# A nanobody interface with an AlpA family phage regulatory protein

The starting design is a 126-residue nanobody modelled against a bacterial AlpA family phage regulatory protein. No design here has been made or assayed, and all structures and binding effects are computed predictions.

Target sequence: MRNRLLRSAVMDQRTPYKRERRRELEKLGLHPPRIMLSARCAVWLEQEVDRWQAALAAGCNESEVRELVGRMVAEREQGKTSA

Starting nanobody: QVQLQESGGGLVQAGGSLTLSCAVSGLTSSINAVGWFRQAPGKEREFVAAILIILGITYYTDSVKGRFTISRDNAKNTVFLQMNSLKPEDTAVYYCAAPSPSKGSNVYRAESYDYWGQGTQVTVSS

Predicted starting complex, target first:
């Protein structure tokens, strides 16, 4: 399954957050964490952003969003070890 | 313990505006959402609007979309419901509510909210 990588411009279009607020939310565990391809190139996994947006649309509260983001991080670690 | 107190209700003519306030006190650092519900006589309590406190995402029932705006004070202890273009069918007792931090929740459903204000009457005359 292909995981599409989203750049900052697409994230600015898809979310109501500017770059600084997005960083804050990532630190709080309320937003899918970025992947740094280089010192100045951040990307997000589209599959994770889709799951996150669906949870918000369904009315999940911030406690549930933190749990979802935690699962995303755990899944990334499992993918690293399964290769 | 969290305590919620509504204010700002009253009588207004159709087409008019009101701003409701929900003052939140007590253990406020555990509040992650505030919802507004309303109950007209003889009807069930229905969802109106909600806001997620940190994420800032807002939700509205279809009948108020474009007319009502939920927001919060930057000091984070007060949530507002700005009601514009009021209609007689908006007449109800309006309640603000908050979930407990441990409860899995759907912001749309009253069952997700554990703390409730006493309510404030909004009456819209034709």
């Amino acid at each position: 399954m292909r995981n599409r990588l989203l750049r900052s411009a697409v994230m600015d279009q898809r979310t109501p957050y500017k770059r600084e607020r997005r960083r804050e939310l990532e630190k709080l565990g309320l937003h899918p964490p970025r992947i740094m391809l280089s010192a100045r190139c951040a990307v997000w996994l589209e599959q994770e952003v889709d799951r996150w947006q669906a949870a918000l649309a369904a009315g999940c509260n911030e406690s549930e969003v933190r749990e979802l983001v935690g699962r995303m991080v755990a899944e990334r670690e499992q993918g690293k070890t399964s290769a | 313990q969290v305590q919620l107190q509504e204010s700002g209700g009253g009588l207004v003519q159709a087409g008019g505006s009101l701003t409701l306030s929900c003052a939140v006190s007590g253990l406020t650092s555990s509040i992650n959402a505030v919802g507004w519900f309303r109950q007209a006589p003889g009807k069930e309590r229905e969802f109106v609007a909600a806001i997620l406190i940190i994420l800032g995402i807002t939700y509205y029932t279809d009948s108020v979309k474009g007319r009502f705006t939920i927001s919060r004070d930057n000091a984070k202890n007060t949530v507002f419901l700005q009601m514009n273009s009021l209609k007689p069918e908006d007449t109800a007792v309006y309640y603000c509510a908050a979930p407990s931090p441990s409860k899995g929740s759907n912001v749309y459903r009253a069952e997700s909210y554990d703390y409730w204000g006493q309510g404030t009457q909004v009456t819209v005359s034709s």

Numbering runs sequentially along each chain, without an antibody scheme. In CDR2, Ile54 and Leu55 rest on a nonpolar target patch around Leu30, while the backbone of residues 53 to 55 hydrogen-bonds to target Glu62. Ile57 and Tyr59 lie against target Leu56. CDR3 follows the target from Ala58 to Ser63, and Asn32 of CDR1 meets target Glu62 and Ser63.

Substitutions are always in the nanobody. Each variant is built on and compared with the baseline, the best design so far.

## CDR2 and its neighbours around target Leu56 and Glu62

Tyr59→Arg is predicted to destabilize the complex greatly. The tyrosine covers target Leu56 and Gly59 and hydrogen-bonds to the Leu56 backbone, whereas the arginine variant has no reliable binding pose. A flexible, charged chain is probably a poor replacement for a flat ring on this surface.

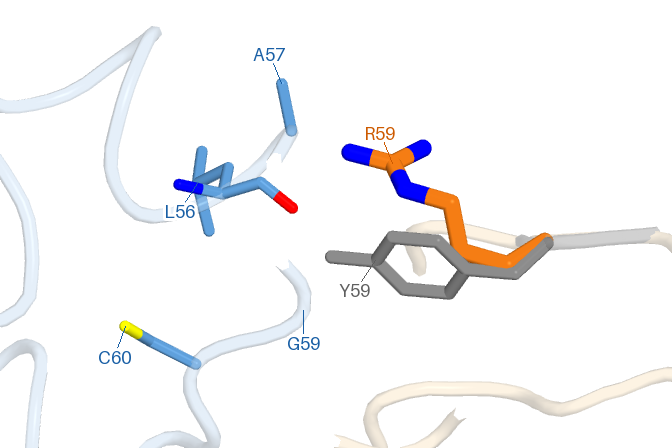
Tyr59→Arg, overlaid on the baseline pose near target Leu56 and Gly59, with the old side chain gray, the new one orange and target residues blue. These views use one predicted model apiece and draw its polar contacts as dashes; the discussion ignores those that don't recur across predictions.

Leu52→Lys with Tyr108→Asn gives a large predicted loss of stability. Leu52 lies against target Asn61 and Glu62, and Tyr108 against target Gly59. Both sites become more polar, but the variant cannot be placed with confidence, and neither change can be singled out.

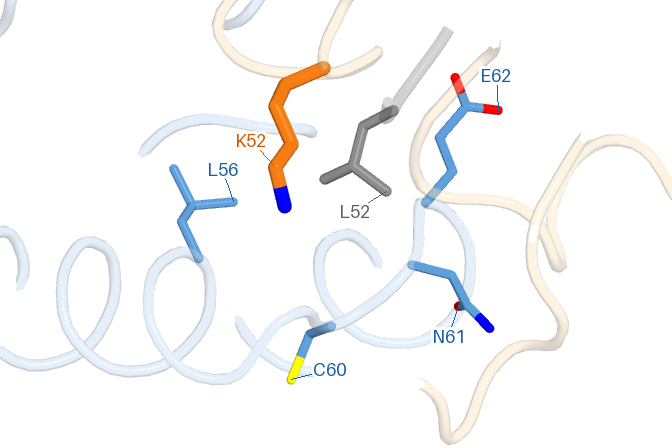
Leu52→Lys beside target Asn61 and Glu62.

Together, Asn32→Lys and Ile57→Trp are predicted to be strongly destabilizing. Asn32 touches target Glu62 and hydrogen-bonds to Ser63, while Ile57 rests on target Leu56. The larger replacements may crowd these sites, though no dependable pose is available to show it.

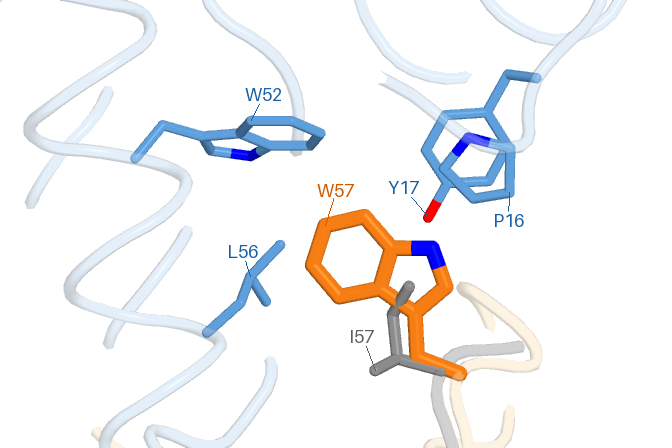
Ile57→Trp, overlaid on the baseline pose near target Tyr17 and Leu56.

Combining Asn32→Tyr with Tyr108→Trp also sharply destabilizes the predicted complex. Bulkier aromatics replace the side chains facing target Ser63 and Gly59, and the binding geometry becomes uncertain. Both variants that enlarge Asn32 fare badly, but each carries a second substitution.

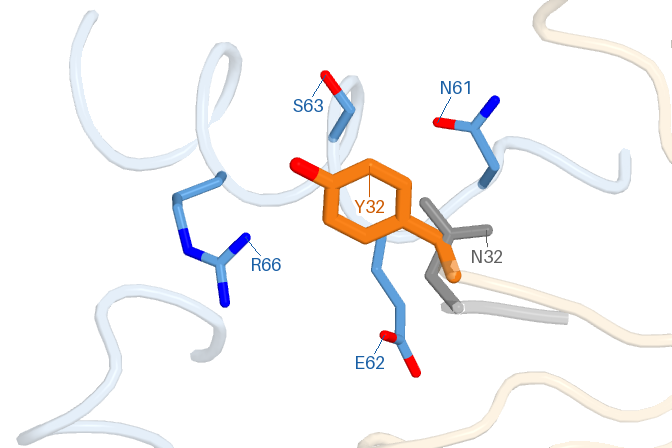
Asn32→Tyr near target Glu62 and Ser63.

For Leu52→Ile with Ser105→Val, the prediction is a much less stable complex. Both original residues contact target Asn61, the serine through a hydrogen bond that a valine side chain cannot make. Branching close to the backbone might also strain either loop, but the pose is too uncertain to tell.

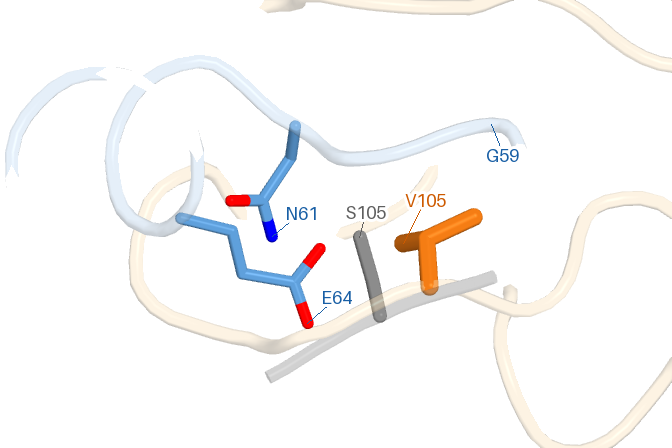
Ser105→Val near target Asn61 and Glu64.

Ile54→Asp with Gly104→Arg is predicted to destabilize the complex severely, leaving no convincing pose. In the baseline, Ile54 lies on target Leu30 and Glu62, and Gly104 only grazes target Glu64. A carboxylate between a leucine and a glutamate is a plausible liability, although this pair does not isolate it.

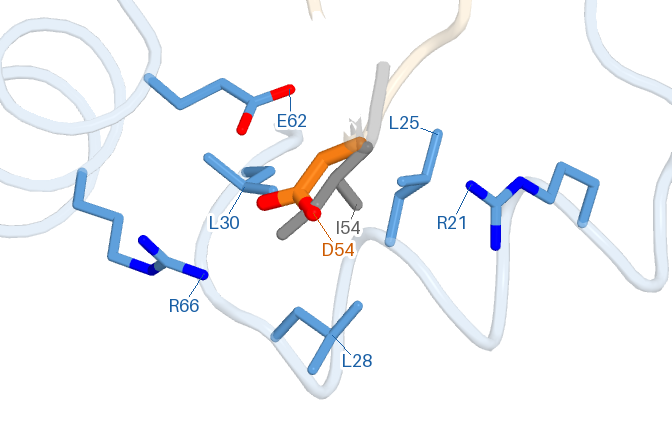
Ile54→Asp, overlaid on the baseline pose near target Arg21, Leu30 and Glu62.

Leu52→Tyr with Ile57→Thr is predicted to destabilize the complex. Tyr52 hydrogen-bonds to the target Gly59 backbone and lies against Cys60 and Asn61, giving up the leucine's contact with Glu62. Thr57 still touches target Leu56. Elsewhere, Asn32 loses target Glu62 and Ser63, and Leu55 trades target Leu25 for Leu56. These shifts may cost more than the new bond returns.

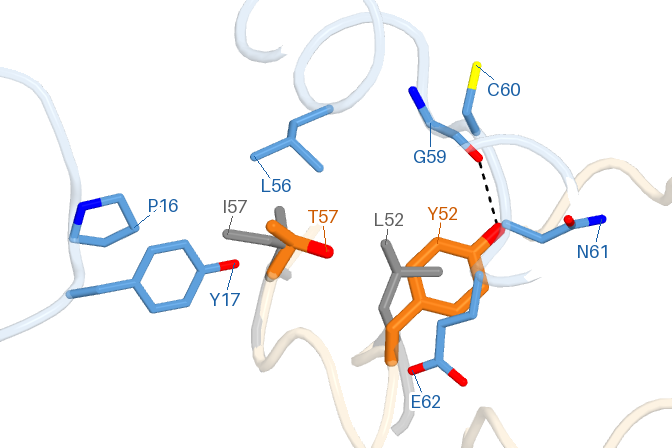
Leu52→Tyr and Ile57→Thr, with target Leu56, Gly59, Asn61 and Glu62.

## CDR3 and the surface around target Gly59

Pro101→Ala leaves predicted stability essentially unchanged. Either residue hydrogen-bonds to target Ser63 through its backbone, so the proline ring appears dispensable. The starting design remains the baseline.

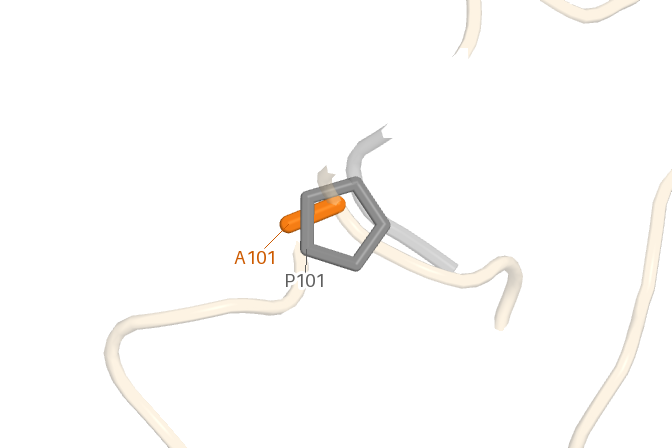
Pro101→Ala, with no target residue near enough to be drawn.

Tyr59→Trp with Tyr108→Arg makes little difference to predicted stability and is not kept. Trp59 preserves the tyrosine's contacts with target Leu56 and Gly59, including the hydrogen bond, consistent with a preference for an aromatic donor. Arg108 leaves target Gly59 and bonds to the backbone of Ala57 and Ala58. Val107 gains contact with target Asn61, but Ser105 loses its bond there, and the nanobody's Arg72 comes close to the like-charged target Arg21. Gains and losses may cancel.

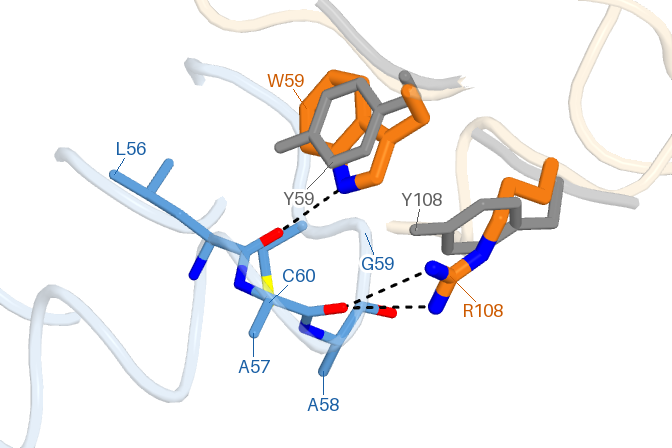
Tyr59→Trp and Tyr108→Arg along target Leu56 to Cys60.

Tyr108→Glu is predicted to be about neutral and is also set aside. The glutamate has no persistent target contact, while Val107 again reaches target Asn61. The tyrosine's contact with target Gly59 therefore seems expendable.

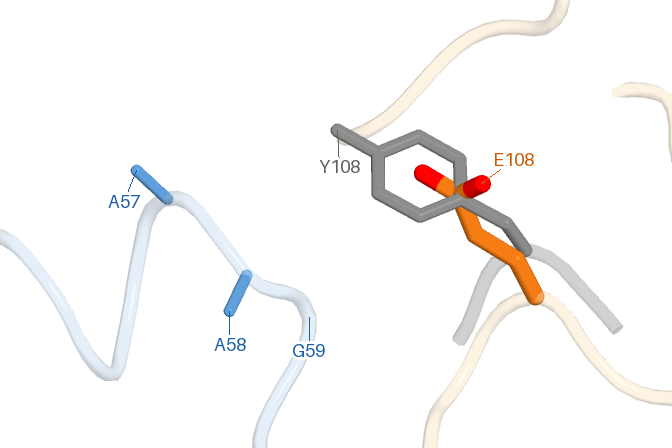
Tyr108→Glu near target Ala57, Ala58 and Gly59.

## The target Leu30 patch and the adjoining CDR3 contacts

Leu55→Pro with Gly104→Arg is predicted to destabilize the complex heavily, and no trustworthy pose emerges. Leu55 nestles among target Leu25, Leu30, Glu62 and Val65, with backbone hydrogen bonds to Tyr17 and Glu62. Proline lacks both leucine's reach and a backbone NH, making it a likely cause, though the arginine could contribute.

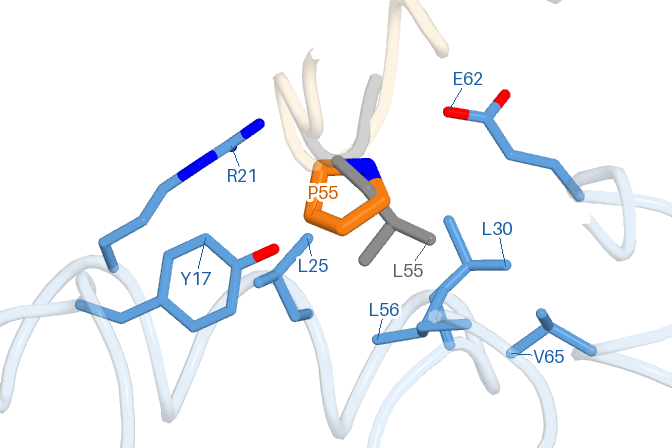
Leu55→Pro, overlaid on the baseline pose among target Tyr17, Leu25, Leu30, Glu62 and Val65.

Tyr108→Thr is predicted to stabilize the complex and becomes the baseline. Threonine gives up the tyrosine's contact with target Gly59 and forms no lasting replacement, while Val107 gains target Asn61. The neutral glutamate variant shows the same pattern, so the contacts do not explain the gain.

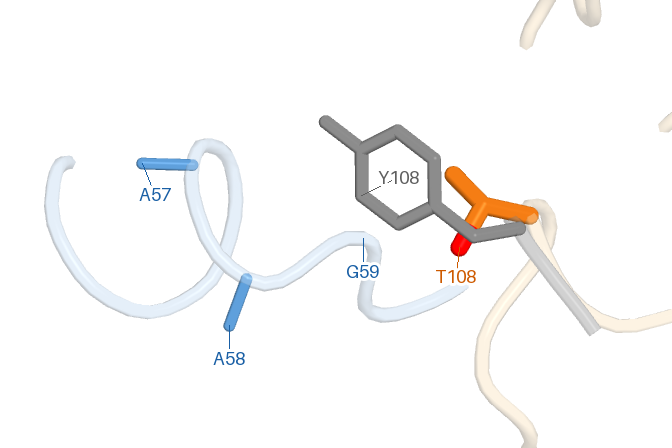
Tyr108→Thr near target Ala57, Ala58 and Gly59.

With Leu55→Tyr, the predicted complex is destabilized. The ring retains leucine's packing partners, adds target Tyr17 and Leu56, and hydrogen-bonds to Trp52 and the Leu30 backbone. However, the backbone bond to target Tyr17 disappears, and Leu52 shifts from target Glu62 to Asn61, where Ser105 also gains a backbone bond. The ring may fit only by displacing the loop, so a longer contact list need not mean a better fit.

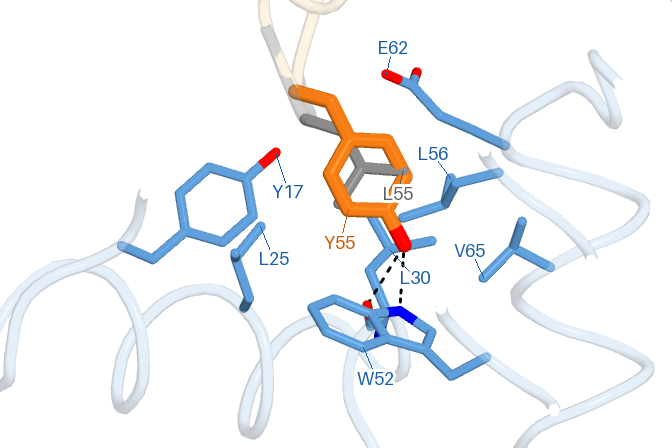
Leu55→Tyr among target Tyr17, Leu25, Leu30, Trp52 and Leu56.

A large predicted destabilization follows Leu55→Phe with Lys103→Arg. Lys103 bonds to target Asn61 through its backbone, which arginine could in principle also do. Given the tyrosine result, a ring at 55 is the likelier problem, but the variant has no well-defined pose to confirm this.

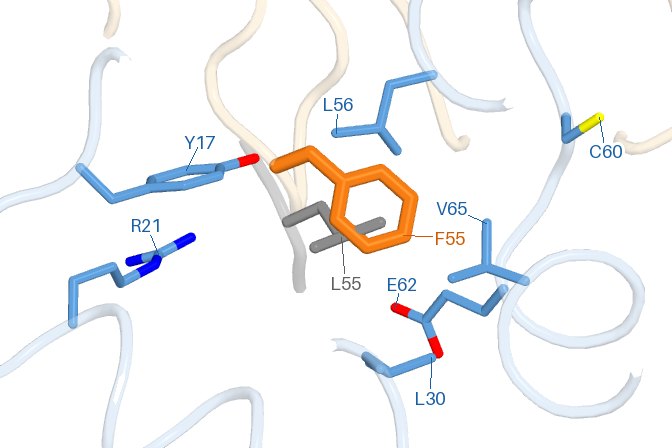
Leu55→Phe near target Tyr17, Leu30, Glu62 and Val65.

## Target Glu64, Glu67 and the rim of the Leu30 patch

Gly104→Arg with Ser105→Gly is predicted to stabilize the complex, and both enter the baseline. Where Gly104 only brushes target Asn61 and Glu64, arginine lies along Glu64 and forms a salt bridge with Glu67. Gly105 keeps the serine's backbone bond to target Glu64 but loses its bonds to Asn61. A positive charge suits this acidic helix face, and glycine may help the loop present it, though their contributions are not separated. The earlier losses involving Arg104 could reflect the accompanying CDR2 substitutions or the absence of Gly105.

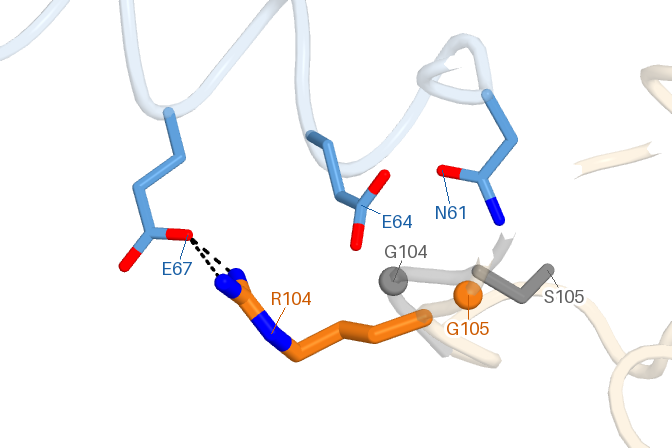
Gly104→Arg and Ser105→Gly beside target Asn61, Glu64 and Glu67.

Adding Ile54→His and Asn106→Thr stabilizes the predicted complex, and this pair is carried forward too. His54 preserves the backbone bonds to target Arg21 and Glu62 and the packing against Leu30 and Glu62. It also reaches target Leu28 and adds a side-chain hydrogen bond to Glu62. Thr106 stays against target Gly59 but drops asparagine's bond to the Ala58 backbone. Histidine plausibly suits this partly nonpolar, partly acidic rim, although the gain belongs to the pair.

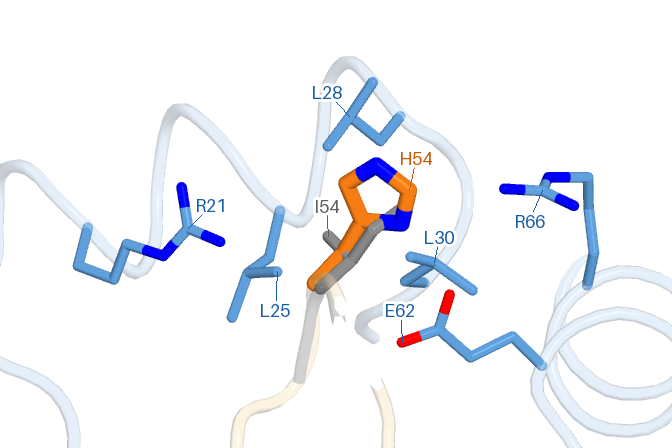
Ile54→His among target Arg21, Leu28, Leu30 and Glu62.

His54→Lys with Ile57→Glu is predicted to destabilize the complex substantially. Lys54 keeps the backbone bonds but loses target Leu28 and the side-chain bond to Glu62, and its charge sits near target Arg66. Glu57 hydrogen-bonds to target Tyr17 and rests on Leu56, both only lightly touched by isoleucine in this baseline. Repulsion at 54 and a carboxylate against leucine could each contribute.

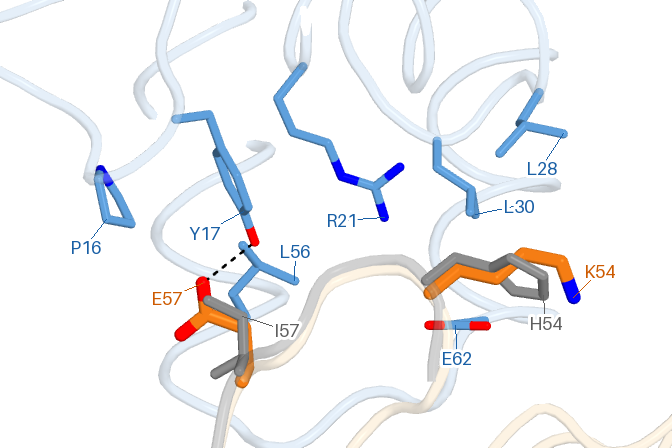
His54→Lys and Ile57→Glu, with target Tyr17, Leu28, Leu30, Leu56 and Glu62.

## The resulting design

The best design carries Ile54→His, Gly104→Arg, Ser105→Gly, Asn106→Thr and Tyr108→Thr. It is predicted to form a much more stable complex than the starting nanobody, with a confidently modelled interface.

Final nanobody: QVQLQESGGGLVQAGGSLTLSCAVSGLTSSINAVGWFRQAPGKEREFVAAILIHLGITYYTDSVKGRFTISRDNAKNTVFLQMNSLKPEDTAVYYCAAPSPSKRGTVTRAESYDYWGQGTQVTVSS

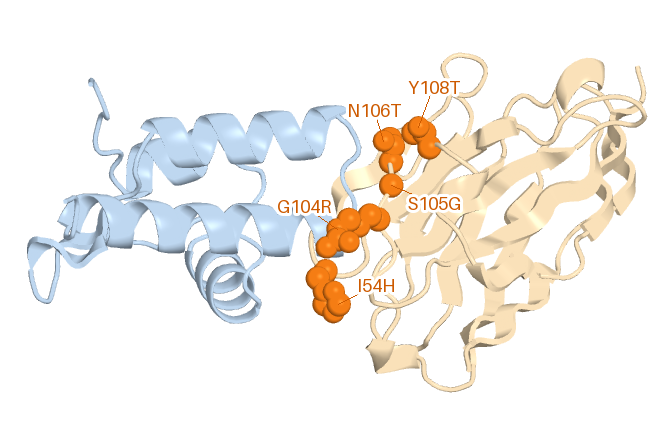
The final complex, with the target pale blue, the nanobody pale orange and the substituted side chains as orange spheres.

## What the target favors

The predictions favor a CDR2 whose backbone stays bonded to target Tyr17, Arg21 and Glu62. Leucine suits position 55, among target Leu25, Leu30 and Val65. Position 59 appears to need an aromatic hydrogen-bond donor over target Leu56 and Gly59. At 54, histidine, introduced alongside Thr106, combines packing with a bond to target Glu62. Asn32, Leu52 and Ile57 are safest retained, although they were only changed in pairs.

In CDR3, the models favor keeping the backbone bonds to target Gly59, Asn61, Ser63 and Glu64, with Arg104 next to Gly105 reaching target Glu67. Position 101 tolerates alanine, and 108 does best as threonine despite making no steady contact.

The changes to avoid, on these predictions, are arginine at 59 and tyrosine at 55. Paired variants also argue against proline or phenylalanine at 55, aspartate or lysine at 54, and larger side chains at 32.